The target is a phage portal protein from Bacillaceae: MGLAEELRLLAAQTQEAMQPVQLIEGSVRSISPLVIRLASNSKLDIPGDLFTIPKRLRQSGDDPLQVGDNVMAASFTGGQSFYIMDKI

The starting binder is a nanobody of 126 residues: QVQLVESGGGPVEAGGSLRLSCAASGRGVDSYAIAWFRQAPGKEREFLSVLHAGTGSTSIADSVKGRFTMSRDPAKITVYLQMNGLKPEDTAVYYCAAARKISLLHGPRPSEFQDWGQGTQVTVSS

The predicted pose of the binder on its target:
Amino acid sequence: MGLAEELRLLAAQTQEAMQPVQLIEGSVRSISPLVIRLASNSKLDIPGDLFTIPKRLRQSGDDPLQVGDNVMAASFTGGQSFYIMDKI
Amino acid sequence: QVQLVESGGGPVEAGGSLRLSCAASGRGVDSYAIAWFRQAPGKEREFLSVLHAGTGSTSIADSVKGRFTMSRDPAKITVYLQMNGLKPEDTAVYYCAAARKISLLHGPRPSEFQDWGQGTQVTVSS
């Protein structure tokens, strides 16, 4: 194993230990209740109570989420919690 | 660690229904994700559904969506898998499992679950 490969491996292992925030796309499947399908290998519909939603995207907000909207979400806690960043 | 005991399996005719129970106990069990898996003969364990830690909301695999529903008794630490429209292909040993941490980006995988029940056999006849 060369030095460059050793450095890449160390960096990847360090990043995994930090449980970094990851960006993932999703689509709104339902509003009442909120359900979002992540564009991930899991292919799961995720309940809305796992998402934090900025005020402007809430149903009372200026640009509420609608069925069929695509969103970018930030995942955290190792992929167990999400923040909806914006429509895309 | 969490202790899990499945029950409610058995023979059932195709088109029939069955409700499986998983009694969960142990320190901090409320903070665990609890999932149903199944394993047909000669196959790897297949994820079916998960009750998410903390929230109690559920996610279900596309392969059984519309037929299987997961729920929980709020007064008891018991989760259920309601199975409707059963087919011979649903014949398997059904397991419940518990994990403190799972990834929804890669899907719940058996390796993420530390605690498993003994399994309950479901046999669907045609």

Residues are numbered sequentially along each chain, without an antibody numbering scheme. All structures and binding effects here are predicted by computer, and none has been measured in a lab.

The site centres on a target loop running from S40 to P47, followed by helical D49 and L50. Strands contribute Q22, I24, R37, L38, S75, Q80 and F82, and other loops add Q19, G78 and G79. The nanobody meets this surface with its CDR2 and CDR3 loops and with framework residues: its F47 rests against target L44, while its D62 and K65 form salt bridges with target R37 and D45, respectively.

Each design mutates the running best, which at first is the starting nanobody.

## Design 1: R100L

Is the variant with R100L, in CDR3, predicted to bind the target less well than the running best?

Result: No, comparable binding is predicted. Arginine only grazes target Q80, and leucine does the same. Trading a positive charge for a hydrocarbon probably matters little this far out on the rim. The running best is unchanged.

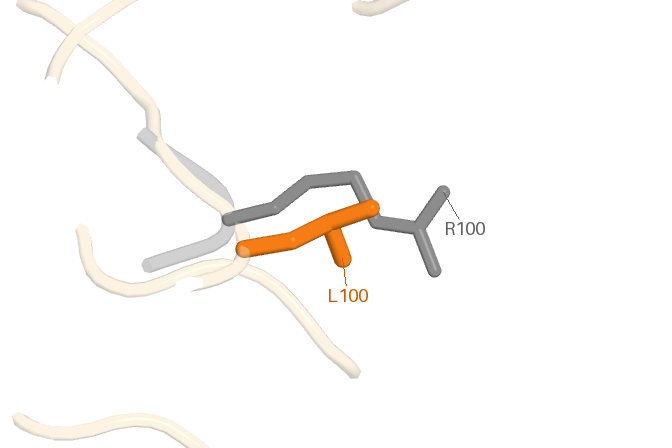
Close-up of R100L, with the old side chain in gray and the new one in orange; target residues, blue in these close-ups, are too distant to appear here. Here and below, any dashes link polar atoms that lie close in one sampled model; the text goes by what most predictions agree on, which may be fewer bonds.

## Design 2: L104H

Should we worry that L104H, in CDR3, might wreck binding?

Result: Yes, binding is predicted to worsen. Leucine nestles against target I46 and F82, while its backbone hydrogen-bonds to target S42 and G79. Histidine keeps the I46, F82 and G79 contacts, reaches L50 and Q80, and swaps S42 for N41. Nearby, binder S103 gains a hydrogen bond to the target's G78 backbone, and binder I102 loses its bond to Q80.

Touching more of the target does not help here. A polar ring is probably a poor substitute for leucine on such a greasy patch, so L104 stays.

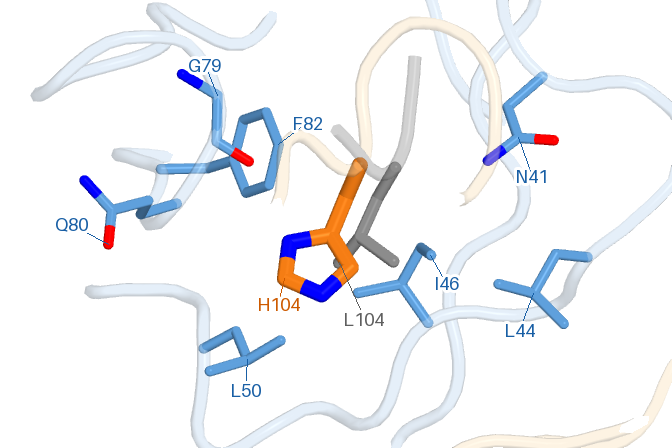
L104H with target N41, L44, I46, L50, G79, Q80 and F82.

## Design 3: S103G

Is S103G, in CDR3, expected to keep, gain or lose binding?

Result: It is expected to keep it. Serine and glycine both skim target G78 and G79. Contact with target G79 passes from binder L105 to L104, and L105 settles against target S40. The serine side chain seems dispensable, but removing it brings no advantage, and the mutation is not kept.

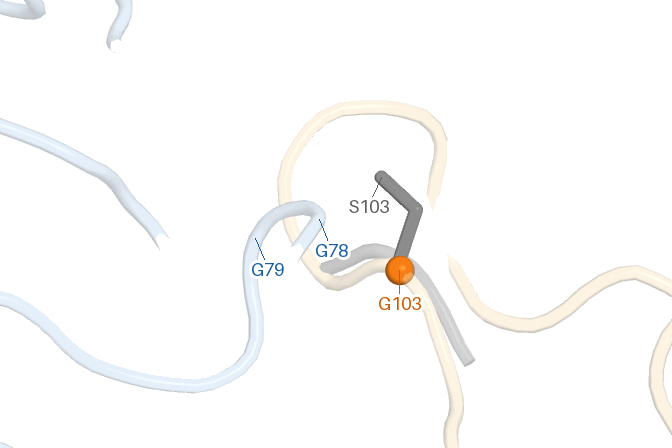
S103G beside target G78 and G79.

## Design 4: P108E

Does P108E, in CDR3, cost us anything in binding?

Result: Yes, a large loss is predicted. Proline makes only slight contact with target L44, and the glutamate variant cannot be placed reliably on the target, leaving no new contacts to interpret. Proline restricts the backbone, so it may help shape CDR3; the added negative charge could also be unwelcome. P108 stays.

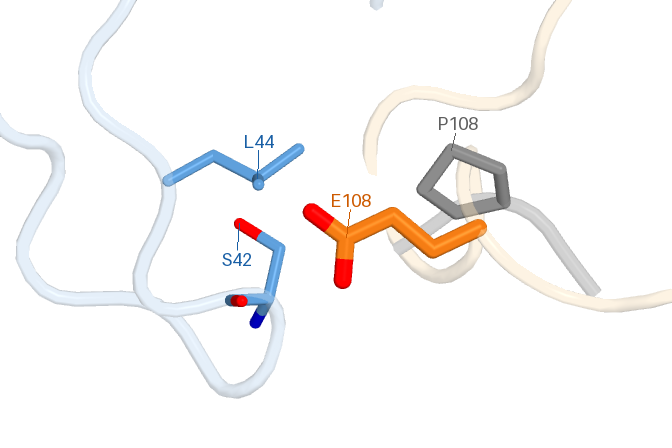
P108E laid onto the earlier design's pose, with target S42 and L44.

## Design 5: H52S

Would H52S, in CDR2, compromise the binder's hold on the target?

Result: Yes, the predicted hold is far weaker. The histidine ring lies against target P47 and L50, whereas serine loses P47 and hardly reaches L50. Binder S103 gains a hydrogen bond to the target's G78 backbone, which does not make up the difference. These nonpolar residues appear to need a side chain large enough to cover them, and H52 is retained.

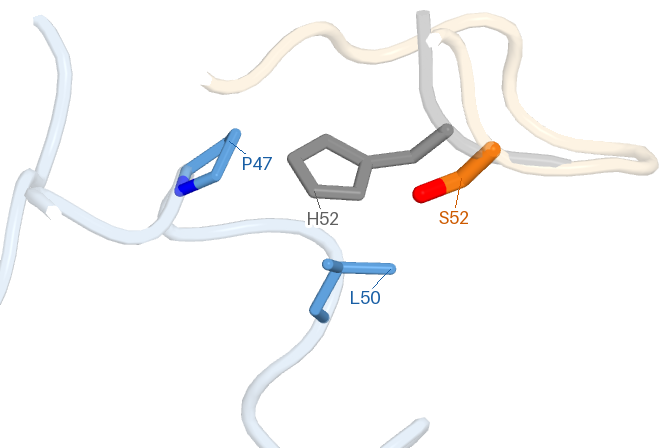
H52S with target P47 and L50.

## Design 6: P108D

Does binding survive P108D, in CDR3, intact?

Result: No, it weakens greatly in the prediction. Proline's light touch on target L44 gives way to equally faint contacts with target N41 and K43, with no salt bridge to the lysine. Binder D62 also ends up near target D45, bringing negative charges together.

Both acidic replacements fare badly. Lost proline rigidity, added charge or both could be responsible, and these variants cannot separate them. The starting nanobody remains the running best.

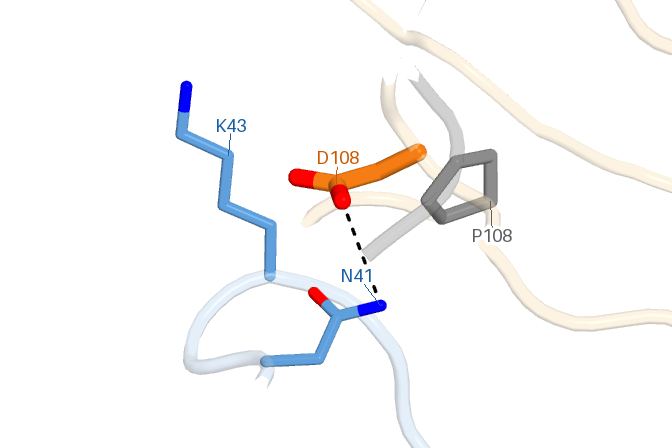
P108D with target N41 and K43, the old binder laid onto the new pose.

## Design 7: S103N

Is weaker binding predicted for S103N, in CDR3?

Result: No, better binding is predicted. Asparagine, like serine, only brushes target G78 and G79, and the sole change elsewhere is that binder L105 loses contact with G79. The contacts do not explain the gain. An effect on the loop's preferred shape is possible, but that is a guess. S103N becomes the running best, and the following designs carry it.

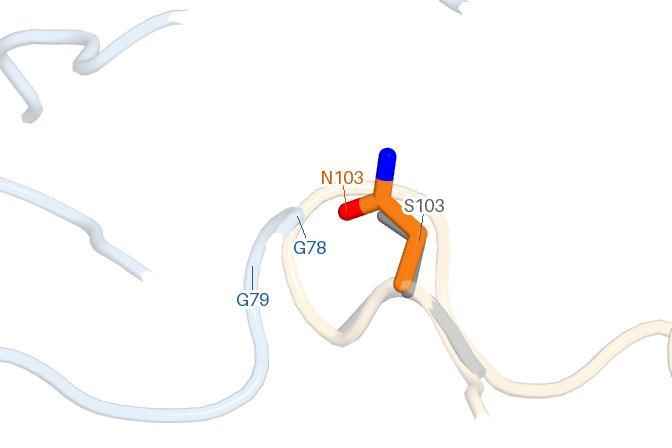
S103N beside target G78 and G79.

## Design 8: L105Y

Is there reason to fear that L105Y, in CDR3, will damage binding?

Result: Yes, binding is predicted to worsen. Leucine fits against target Q22, I24 and S75, with a backbone hydrogen bond to S40. Tyrosine keeps that bond and the I24 contact, leans on S40 and adds a backbone bond to target S42, but gives up Q22 and S75. The long, flat ring seems to suit this spot less well than a compact, branched chain. L105 stays.

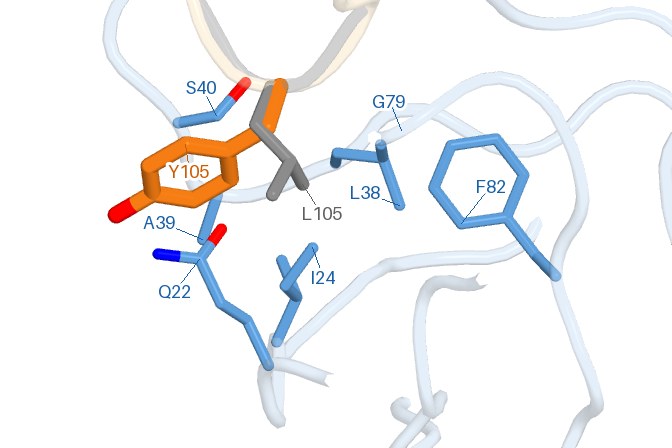
L105Y with target Q22, I24, L38, A39, S40, G79 and F82.

## Design 9: H106F

Should we expect H106F, in CDR3, to keep, gain or lose binding?

Result: It is predicted to keep it. Histidine just grazes target S42, and phenylalanine is similarly distant from target Q22, N41 and S42. Binder L105 gains a backbone hydrogen bond with target N41, without a clear predicted benefit. The more hydrophobic ring apparently finds little to bury itself against, and it is not adopted.

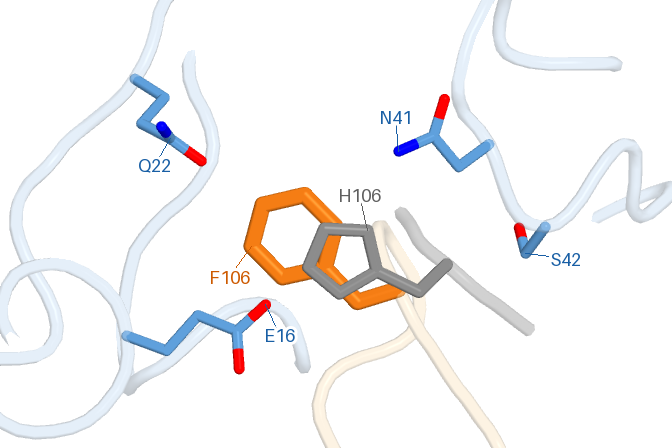
H106F with target E16, Q22, N41 and S42.

## Design 10: G107N

Does G107N, in CDR3, cost any binding?

Result: No cost is predicted; binding holds. Glycine has a faint contact with target S42, while asparagine reaches loosely toward N41, K43 and L44. Binder D62 now rests against target K43 and forms a backbone hydrogen bond with it, and the backbone of binder L104 bonds to target N41. There is evidently room for a side chain, but these additions bring no net gain, so the running best stands.

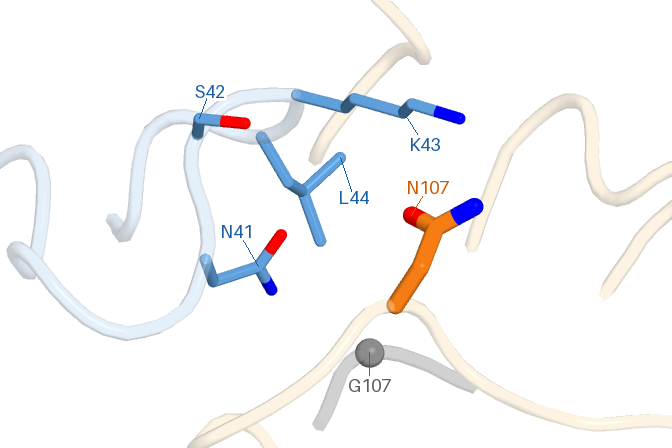
G107N with target N41, S42, K43 and L44.

## Design 11: K101R

Would K101R, in CDR3, loosen the binder's grip?

Result: Unlikely; the predicted grip stays about the same. In the running best, lysine only skirts target Q19 and Q80, and arginine does likewise. The charge is preserved and the broader tip finds no new partner, which fits a neutral outcome. K101 stays.

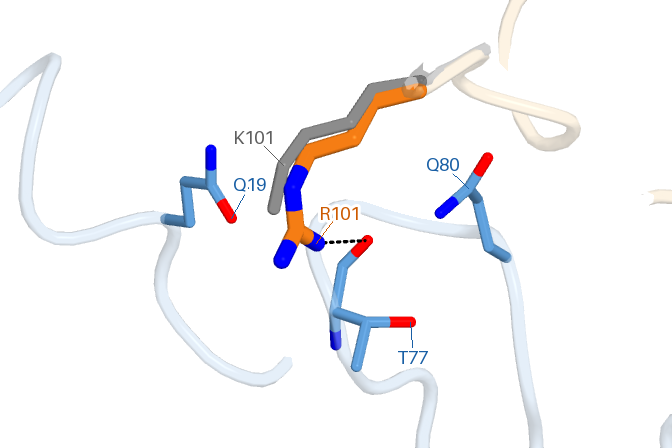
K101R with target Q19, T77 and Q80.

## Design 12: L105H

Does binding come through L105H, in CDR3, intact?

Result: No, it is predicted to weaken. Histidine keeps leucine's contacts with target Q22 and I24 and the backbone bond to S40, and even hydrogen-bonds to Q22. Elsewhere, binder T55 gains contact with target L50, and binder I102 with Q80. As with tyrosine, however, the contact with target S75 disappears. The extra hydrogen bond seems not to repay a poorer fit, and leucine is retained.

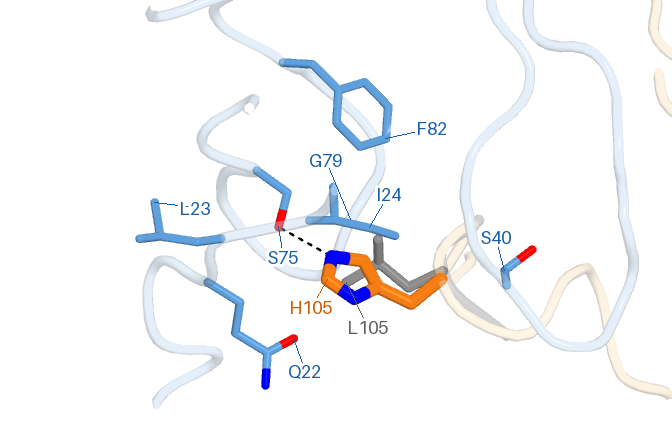
L105H with target Q22, L23, I24, S40, S75, G79 and F82.

## Design 13: H106Y

Is the variant with H106Y, in CDR3, predicted to bind less well than the running best?

Result: No, comparable binding is expected. Where histidine scarcely meets target S42, tyrosine forms a hydrogen bond to target Q22, and binder L105 again gains a backbone bond with target N41. Hydrogen bonds at an interface's edge often buy little because water can supply them too, which may be the case here. The mutation is not kept.

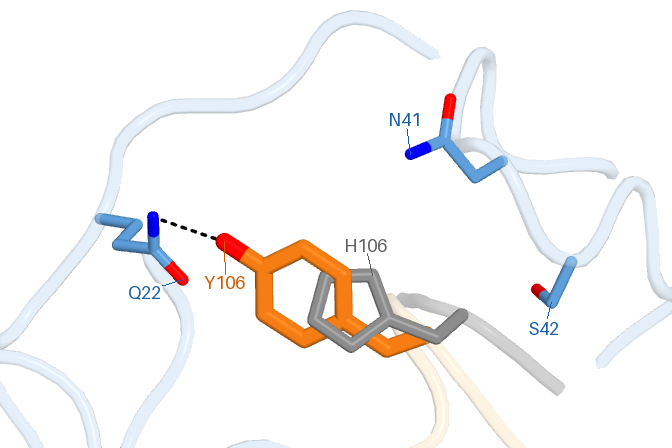
H106Y with target Q22, N41 and S42.

## Design 14: I102V

Should we be nervous about what I102V, in CDR3, does to binding?

Result: No, it is predicted to leave binding alone. Both residues hydrogen-bond to target Q80 through their backbone, so trimming a carbon from the side chain plausibly costs nothing. With nothing gained either, I102 stays.

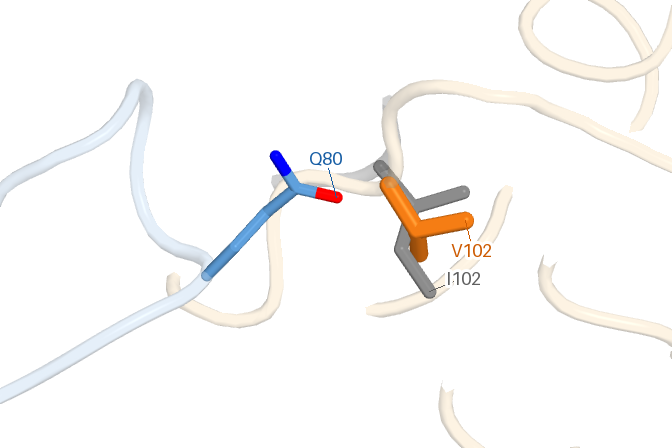
I102V beside target Q80.

## Design 15: L105F

Is L105F, in CDR3, likely to keep, gain or lose binding?

Result: It is expected to lose binding. Phenylalanine preserves the contacts with target Q22 and I24 and the backbone bond to S40, but not the contact with S75.

Tyrosine, histidine and phenylalanine all lose S75 and all fare worse. Since phenylalanine is thoroughly hydrophobic, shape is a likelier common cause than polarity. L105 stays.

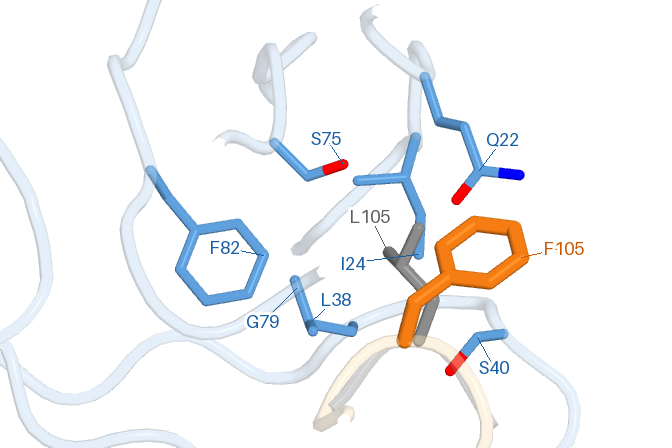
L105F with target Q22, I24, L38, S40, S75, G79 and F82.

## Design 16: K101S

Do we pay anything in binding for K101S, in CDR3?

Result: No, predicted binding holds. Lysine's marginal contacts with target Q19 and Q80 shrink to a marginal one with Q80 alone. Together with the arginine variant, this suggests that neither length nor positive charge matters much here. The running best is unchanged.

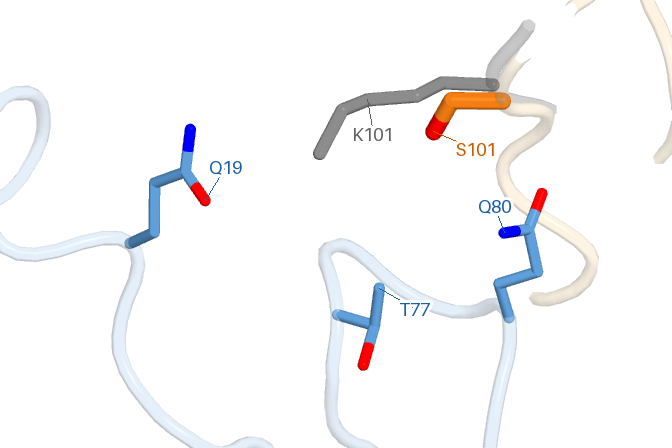
K101S with target Q19, T77 and Q80.

## Design 17: S59F

Would S59F, in CDR2, compromise the hold on the target?

Result: Yes, and severely, according to the prediction. Serine tucks against target L44 and hydrogen-bonds to the backbone of D45. With phenylalanine, no dependable binding arrangement emerges. The ring cannot make serine's side-chain hydrogen bond and is probably too bulky to sit so close to the target's loop. S59 is retained.

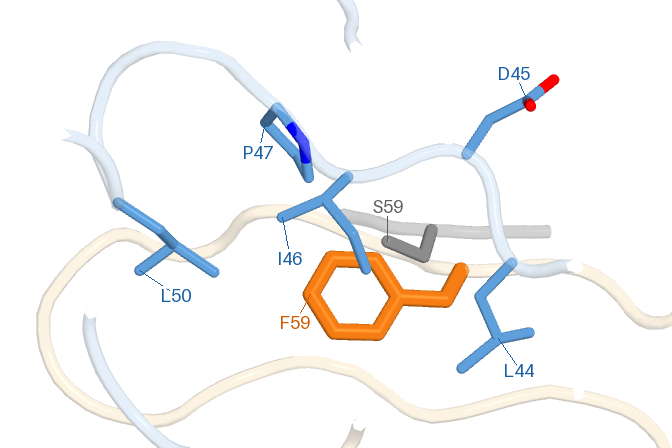
S59F with target L44, D45, I46, P47 and L50.

## Design 18: G107L

Does binding survive G107L, in CDR3, intact?

Result: Yes, and it is predicted to improve. Glycine hardly touches target S42, whereas leucine sits snugly against target K43 and L44. Binder D62 gains contact and a backbone hydrogen bond with K43, and the backbone of binder L104 bonds to target N41.

Those neighbouring changes also appeared with asparagine, which brought no improvement. The gain therefore probably comes from leucine itself, whose hydrocarbon suits L44 and the nonpolar stem of K43. This design becomes the running best.

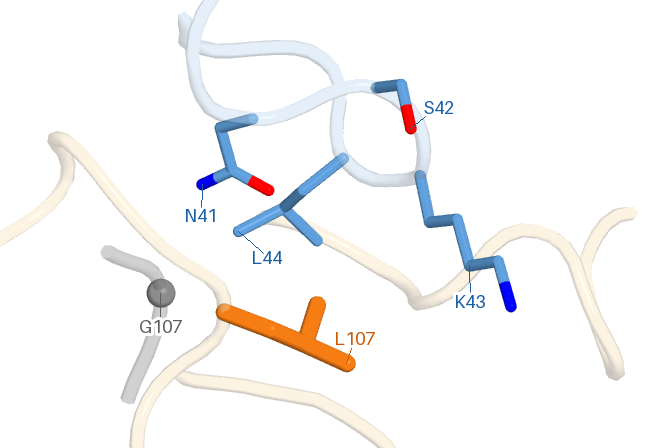
G107L with target N41, S42, K43 and L44.

## What this target wants

The best design overall carries S103N and G107L. It is predicted to bind better than the starting nanobody, and its interface is modelled with confidence.

Final sequence: QVQLVESGGGPVEAGGSLRLSCAASGRGVDSYAIAWFRQAPGKEREFLSVLHAGTGSTSIADSVKGRFTMSRDPAKITVYLQMNGLKPEDTAVYYCAAARKINLLHLPRPSEFQDWGQGTQVTVSS

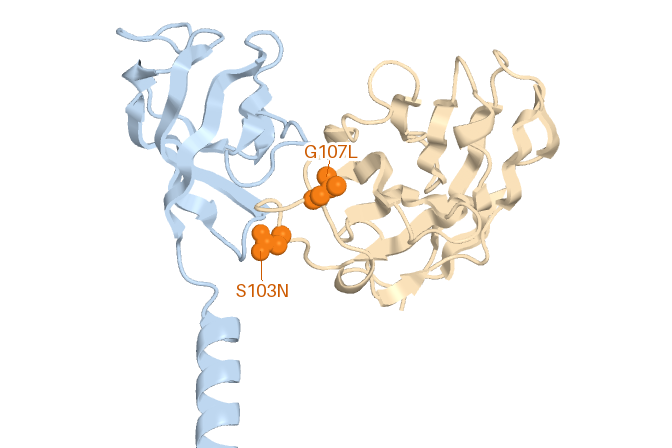
The whole final complex, with the target in pale blue, the binder in pale orange and the side chains changed by S103N and G107L as orange spheres.

The predictions favor branched, nonpolar side chains at the heart of CDR3: L104 against target I46 and F82, L105 against target I24 and S75, and L107 against target K43 and L44. Backbone hydrogen bonds tie this loop to target S40, N41, G79 and Q80. Asparagine is preferred at binder position 103, for reasons the contacts leave open.

In CDR2, they favor the H52 ring over target P47 and L50, and the small, polar S59 beside the target's D45 backbone. Binder F47, T55 and S57, and the salt bridges from binder D62 and K65, persist in the final model, though no mutation tests their worth.

Binder positions 100, 101, 102 and 106 tolerate the substitutions tried without predicted gain. The changes to avoid are histidine at 104, aromatic rings at 105, shrinking H52 to serine, a bulky ring at 59 and an acidic residue in place of P108. Across these models, a close fit to the target's nonpolar patches appears to count for more than extra hydrogen bonds around them.